User: The target is a toxin from Phaeobacter, possibly just one domain of it, and the binder is a nanobody.

Target: MGQPDPLSLYLTPKAQSDLEEVWLYSVRTWGREQADLYLDTLEQVFETLCYLPELAREYTEISPAVRMHQTGQHVVIYQAQADHLAVIRILGVRQNWRGVIRALDA

Starting nanobody: EVQLQASGGGFVQPGGSLRLSCAASGYTFRLYSMGWFRQAPGKEREFVSAIDRTRGGDTYYADSVKGRFTISRDNSKNTVYLQMNSLRAEDTATYYCAPIFIRNGVVLVVGFDYWGQGTQVTVSS

Predicted starting complex, target first:
């Protein structure tokens, strides 16, 4: 036992849509091989966050609070729950993700 | 709504074979790797096998099932399969499927609430 067990991963329905949109955009822009490689990097981020759920600080200006981890061209918006990591959204760094985060509070 | 329907279990004698199926719906199947897990009474759920979403569908197996079980998938049918040969009493369990992410042999289960009821495999003489 040299390492704690990772949290399980849950992607919200909106995060599932975001992931599909990321892949589709990547396919159109760089082709399928590069899109699959980029998805591999997002999977690595999800694994890292499941092992280290408090890697990013909480953004407490909304309720419930979220954590935000930037990787490459995207920000992974997530919450660390007792038994799972909930990925709320996967948004482009150039999007108005701050406006989207505030809408989650509504 | 994500649904995972495992089927194909049953009663079989040692040395026998079964083929399990898991039909998935409510999400974009091709974007996720798929895993089989099993749970015997009084034991924790354990990993059995996984198949990667890309790159020829690389496969992974727990040591206890290597050489006896074969995982496969059909993206056109949103289905993952587990061919189980040379079954032993120790393989008796409820078998579950789940979407996963897998990196460097590390399996990360996606959506615990999606386990479904599973399918019972009983190996007994």
């Amino acid at each position: 036992m040299g390492q704690p067990d990772p949290l399980s991963l849950y992607l919200t329905p909106k995060a599932q849509s975001d992931l599909e949109e990321v892949w589709l955009y990547s396919v159109r822009t760089w082709g399928r091989e590069q899109a699959d490689l980029y998805l591999d990097t997002l999977e690595q981020v999800f694994e890292t966050l499941c092992y280290l759920p408090e890697l990013a600080r909480e953004y407490t200006e909304i309720s419930p609070a979220v954590r935000m981890h930037q990787t490459g061209q995207h920000v992974v918006i997530y919450q660390a729950q007792a038994d799972h990591l909930a990925v709320i959204r996967i948004l482009g760094v150039r999007q108005n993700w701050r406006g989207v985060i505030r809408a989650l509070d509504a | 709504e994500v649904q995972l329907q495992a089927s194909g279990g049953g009663f079989v004698q040692p040395g026998g074979s079964l083929r399990l199926s898991c039909a998935a719906s409510g999400y974009t199947f091709r974007l996720y790797s798929m895993g089989w897990f099993r749970q015997a009474p009084g034991k924790e759920r354990e990993f059995v096998s996984a198949i990667d979403r890309t790159r020829g569908g690389d496969t992974y197996y727990a040591d206890s099932v290597k050489g006896r079980f074969t995982i496969s998938r059909d993206n056109s049918k949103n289905t993952v399969y587990l061919q189980m040969n040379s079954l032993r009493a120790e393989d008796t369990a409820t078998y579950y499927c789940a979407p996963i992410f897998i990196r460097n042999g590390v399996v990360l289960v996606v959506g615990f609430d999606y386990w479904g009821q599973g399918t019972q495999v009983t190996v007994s003489s």

What is the site like?

Advisor: It combines a target strand, S8 to L11, with helices bearing hydrophobic residues such as L19, W23 and L39 among acidic ones. Numbering runs sequentially along each chain, without an antibody scheme. The structures, and whether a mutation strengthens, weakens or maintains binding, are computed rather than measured.

User: What do I100L and F112K in CDR3 do?

Advisor: Predicted binding is about unchanged, so the starting design remains the baseline. Position 100 makes no steady contact with either side chain. F112 rests against target S8, whereas lysine only grazes target Y10 and H84.

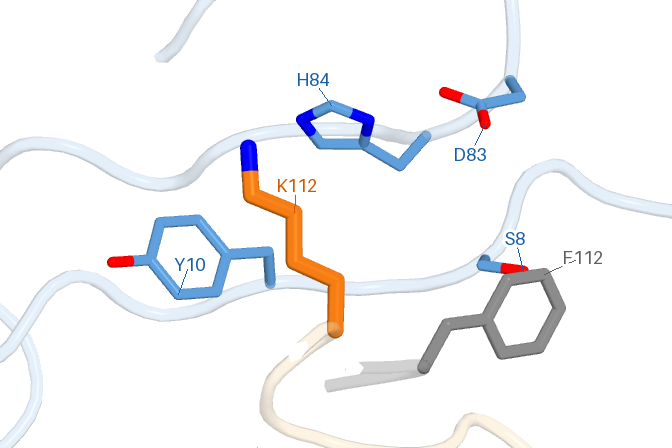
F112K near target S8, Y10 and H84, with the old side chain gray, the new one orange and target residues blue. These views use one predicted model apiece and draw its polar contacts as dashes; the text follows the consensus of the predictions, so the two can differ.

User: What about L31I in CDR1 with T54S in CDR2?

Advisor: Predicted binding is improved, and this variant becomes the baseline. I31 keeps leucine's contacts with target E20 and W23 and adds L19 and L39. Position 54 gives up a faint touch on target D36, and binder V109 loses its backbone hydrogen bond to target L9. Isoleucine plausibly fits the hydrophobic patch better, though neither mutation is tested alone.

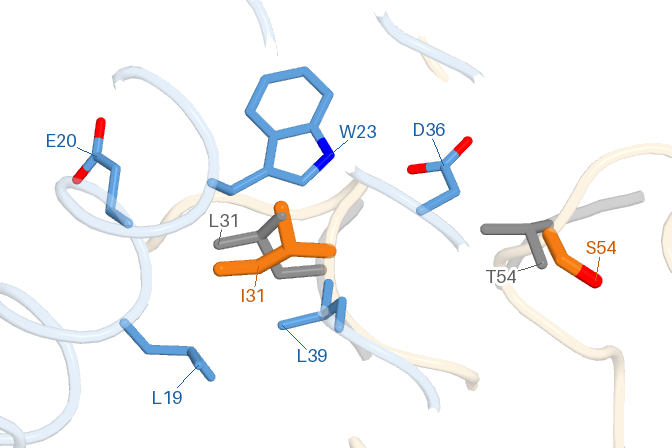
L31I and T54S with target L19, E20, W23, D36 and L39.

User: And Y27S in CDR1 with F101Y in CDR3?

Advisor: This pair reduces predicted binding and is dropped. S27 gains a hydrogen bond to target E20, but where F101 contacts target L9, L11, E43 and F46, tyrosine keeps only E43. Its hydroxyl may be poorly suited to that largely nonpolar pocket.

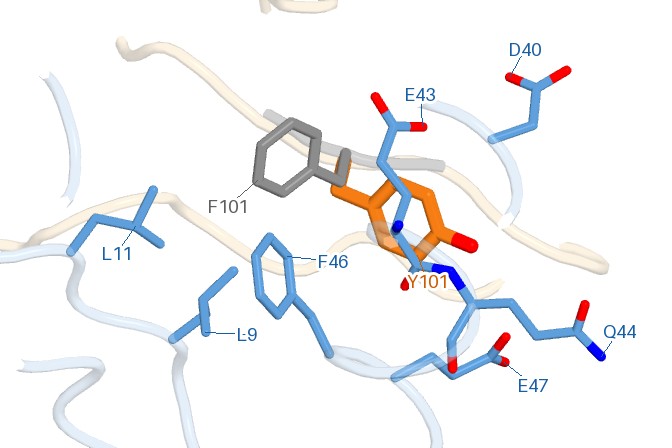
F101Y among target L9, L11, E43 and F46.

User: How does I31S fare?

Advisor: Predicted binding is greatly reduced, and no reliable pose emerges. Small, polar serine probably cannot replace isoleucine's packing against target L19, W23 and L39. I31 stays.

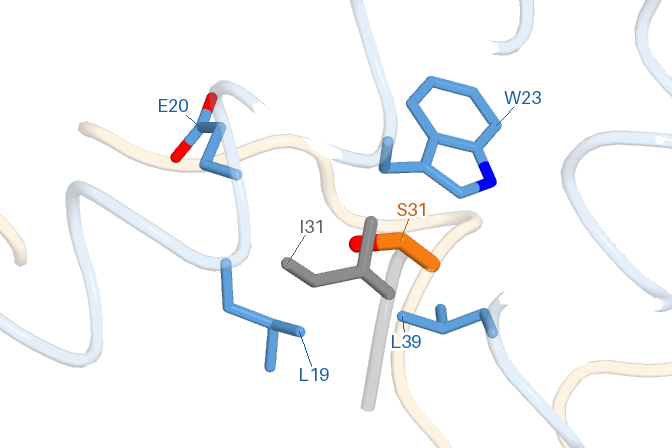
I31S with target L19, E20, W23 and L39.

User: What if CDR1 takes Y27F, R30K and Y32W?

Advisor: The variant is rejected, with sharply reduced predicted binding. F27 remains peripheral, and K30, like arginine, lies on target W23 near the like charge of target R32. W32 keeps target L19 and hydrogen bonds to E20, but binder I31 loses L19, and G111 loses its backbone bond to target L9. The bulkier ring may displace its neighbours.

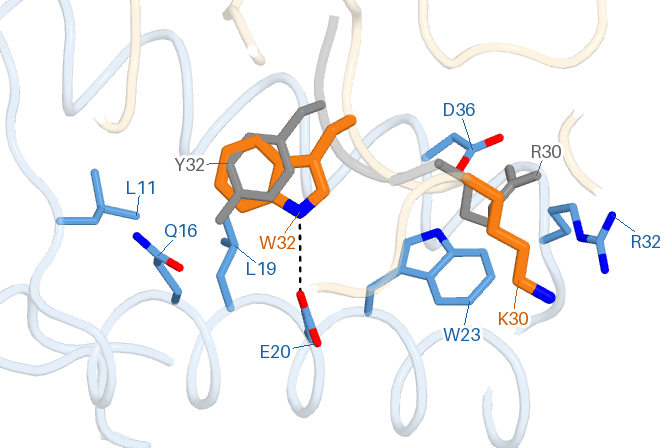
Y32W and R30K near target L19, E20, W23 and R32.

User: What does L108F do in CDR3?

Advisor: It leaves predicted binding essentially unchanged, and L108 stays. The ring keeps target E47 and C50 and trades L9 for P6, while binder R103 gains a salt bridge to E47. The gains and losses may cancel.

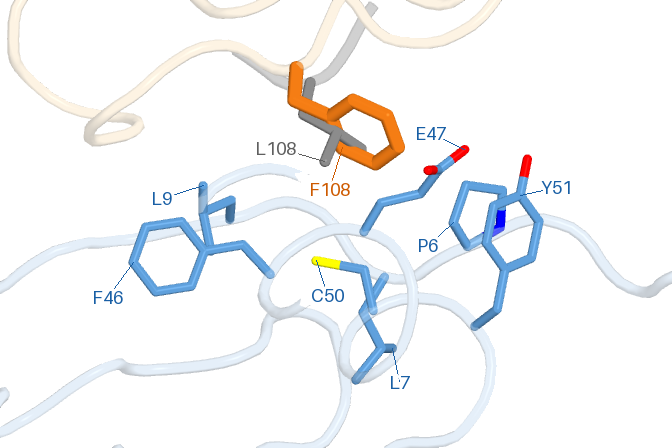
L108F beside target P6, L9, E47 and C50.

User: And F101L?

Advisor: Predicted binding is reduced, so F101 is kept. Leucine still reaches target L9, E43 and F46 but misses L11, suggesting that the pocket needs phenylalanine's size as well as its hydrophobicity.

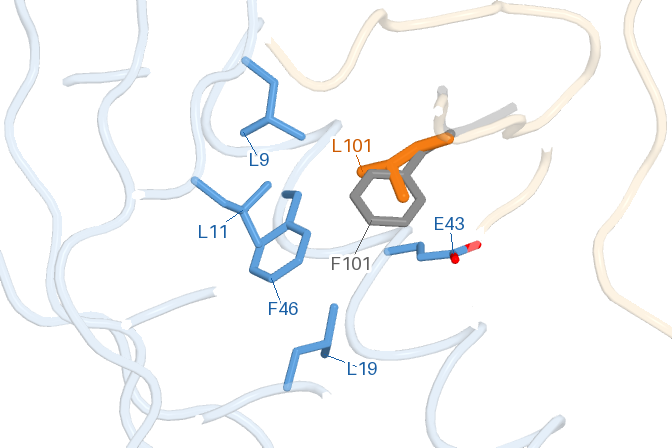
F101L among target L9, L11, E43 and F46.

User: What about V110M, further along CDR3?

Advisor: Methionine reduces predicted binding and is not kept. It adds target L9 to valine's contact with L11, and other CDR3 residues gain contacts, although binder R103 loses target E43. The contacts do not readily explain the decline.

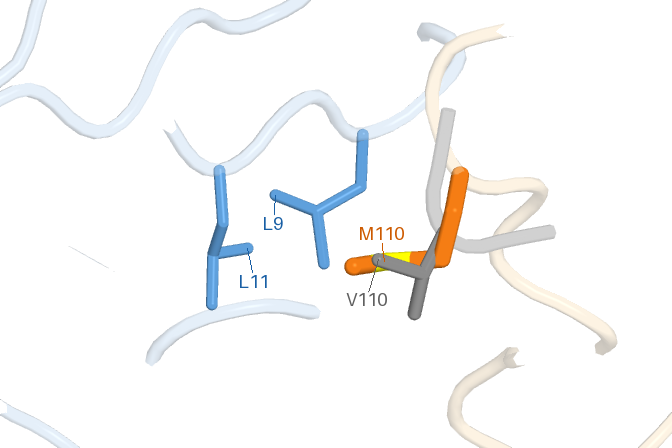
V110M beside target L9 and L11.

User: What happens with D58E in CDR2 plus V109G and V110P?

Advisor: Together they improve predicted binding, and all three enter the baseline. Position 58 has no steady contact either way, and 109 still only skims the target strand. P110 lies against target Y10, where valine meets L11. Binder F101 gains target L19 and R103 forms a salt bridge with target E47, though contacts with target D36 and C50 are lost. Flexible glycine beside rigid proline may reshape the loop favourably, but no single mutation can be credited.

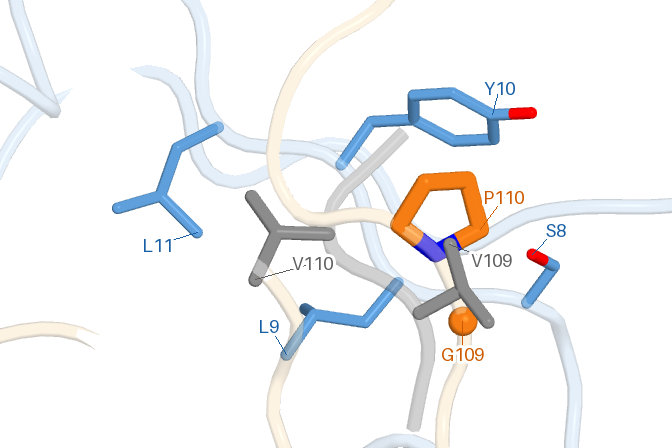
V110P and V109G along target S8, L9, Y10 and L11.

User: How about I31V, V106I and L108F?

Advisor: Predicted binding is reduced, and the baseline holds. The shorter V31 loses target L39, while CDR3 position 106 still just brushes target Y51. F108 spreads over target P6, E47, C50 and Y51, but lacks the packing and backbone hydrogen bond that L108 now has with target L9. Either loss could matter.

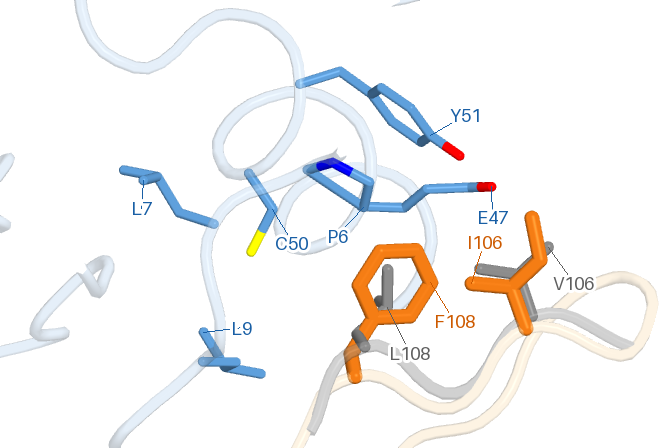
L108F and V106I near target P6, L9, E47, C50 and Y51.

User: And Y32R with P110D and D113Y in CDR3?

Advisor: These reduce predicted binding, so none is kept. Binder position 32 swaps packing on target L19 for a hydrogen bond to Q16. D110 loses proline's contact with target Y10, while Y113 keeps Y10 and adds P13. Putting charges in place of two packing side chains may be the cost.

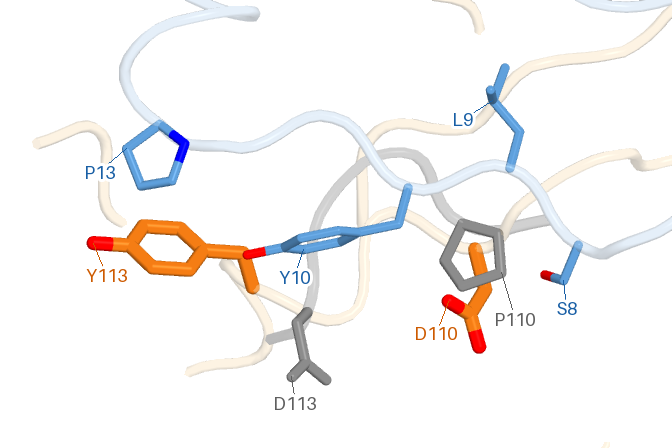
P110D and D113Y beside target L9, Y10 and P13.

User: What does F112I do?

Advisor: Predicted binding is improved, making this the baseline. F112 now leans on target Q16, which isoleucine hardly reaches, and binder G111 loses a backbone hydrogen bond to target L11. These contact changes leave the gain unexplained.

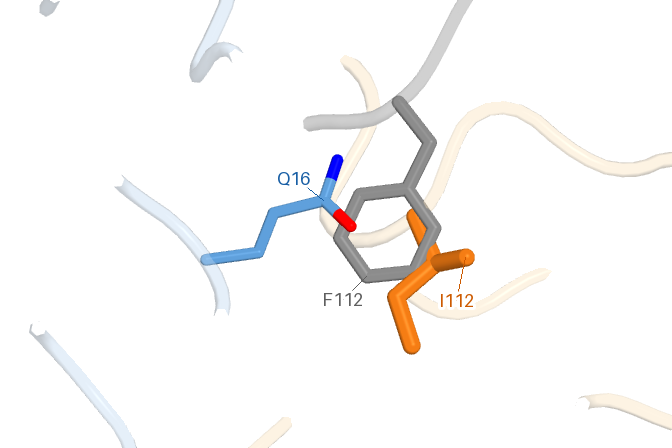
F112I next to target Q16.

User: What about R103G with L108F?

Advisor: There is a large reduction in predicted binding, and both are discarded. Glycine removes arginine's packing on target E43, Q44 and E47 and its salt bridge to E47, although binder N104 gains a hydrogen bond there. F108 retains the backbone bond to target L9. Since L108F alone is neutral on an earlier baseline, losing the arginine is the likelier cause.

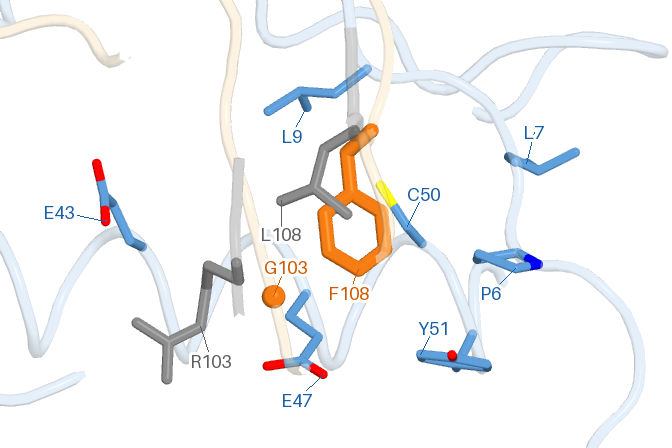
L108F and R103G with target P6, L9, E43, E47 and Y51.

User: How does R53P in CDR2 fare?

Advisor: Predicted binding is greatly reduced, and the nanobody cannot be placed with confidence. R53, which stays, rests on target L39 and forms salt bridges with D40 and E43. Proline has no charge to offer and may also distort the loop.

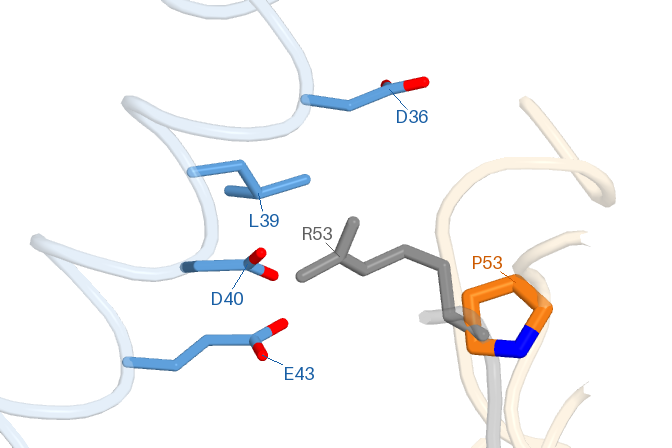
R53P laid onto the earlier design's pose, near target L39, D40 and E43.

User: And Y32L?

Advisor: It strongly reduces predicted binding, leaving no dependable pose, so Y32 remains. The tyrosine only brushes target Q16 and L19 in this baseline, which explains little. Its ring may instead support the shape of the binding loops.

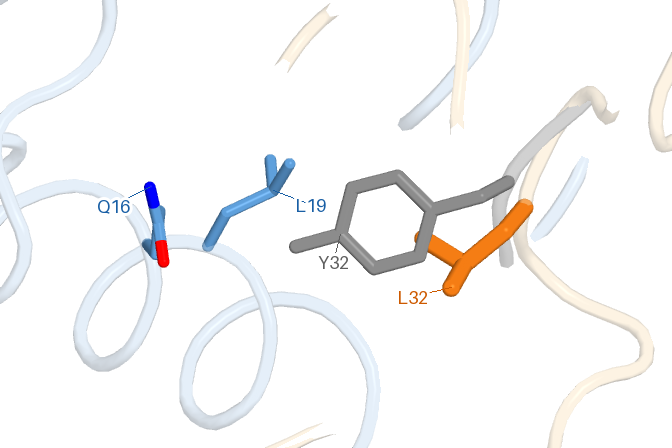
Y32L laid onto the earlier design's pose, near target Q16 and L19.

User: What about R30Y with I31S?

Advisor: Predicted binding is heavily reduced, with no trustworthy pose, and the baseline stands. Both original residues lie on target W23, and I31 also meets target E20 and L39. I31S is already very damaging alone, so the effect of R30Y is unclear.

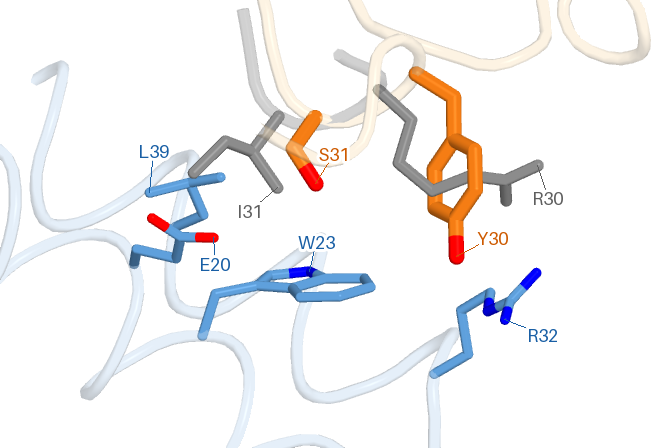
I31S and R30Y laid onto the earlier design's pose, near target E20, W23, R32 and L39.

User: And R53F?

Advisor: Phenylalanine greatly reduces predicted binding and yields no convincing pose, so it is dropped. A ring might cover target L39 but cannot form salt bridges with D40 and E43. Together with R53P, this suggests that the positive charge matters.

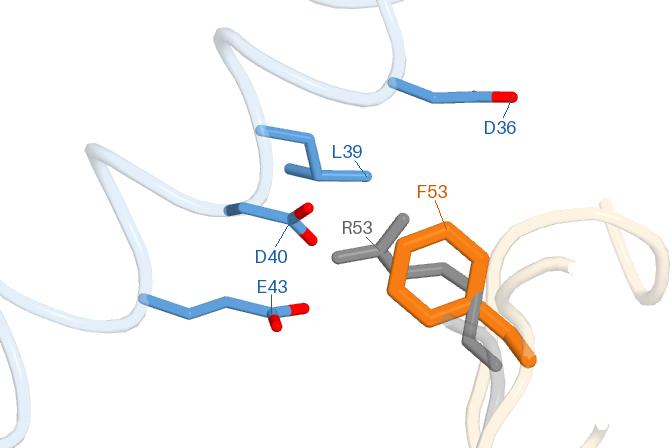
R53F laid onto the earlier design's pose, near target L39, D40 and E43.

User: Which design comes out best overall?

Advisor: It is the one carrying L31I, T54S, D58E, V109G, V110P and F112I. Its predicted binding is greatly improved over the start, and its interface is modelled with confidence.

Final nanobody: EVQLQASGGGFVQPGGSLRLSCAASGYTFRIYSMGWFRQAPGKEREFVSAIDRSRGGETYYADSVKGRFTISRDNSKNTVYLQMNSLRAEDTATYYCAPIFIRNGVVLGPGIDYWGQGTQVTVSS

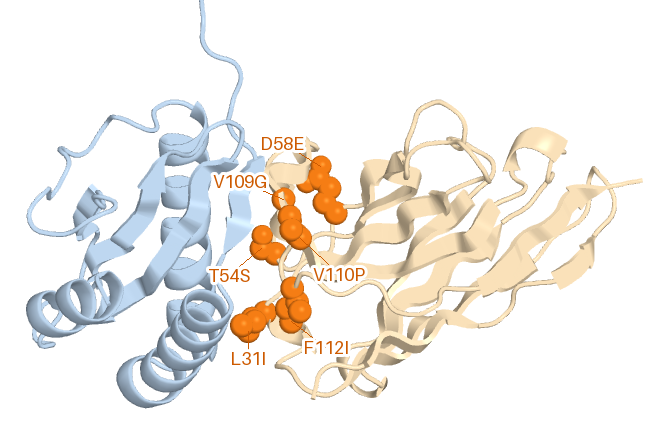
The final complex, with the target pale blue, the binder pale orange and side chains that differ from the start as orange spheres.

User: So what does this target want from a binder?

Advisor: The predictions favor closely fitting hydrophobic side chains flanked by positive charges. Binder I31 covers target W23 and L39, and F101 fills the pocket of target L9, L11, L19 and F46. Binder R53 pairs with target D40 and E43, and R103 with target E47. Along the target strand, binder L108 makes a backbone bond to L9 and P110 rests on Y10, while in CDR1 T28 hydrogen bonds to target E20. Tyrosine at binder position 32 and isoleucine at 112 are also preferred, despite little direct contact.

The predictions argue against removing the arginine at 53 or 103, putting smaller or more polar side chains at 31 or 101, and replacing Y32. Extra contacts alone, as V110M shows, do not ensure better predicted binding.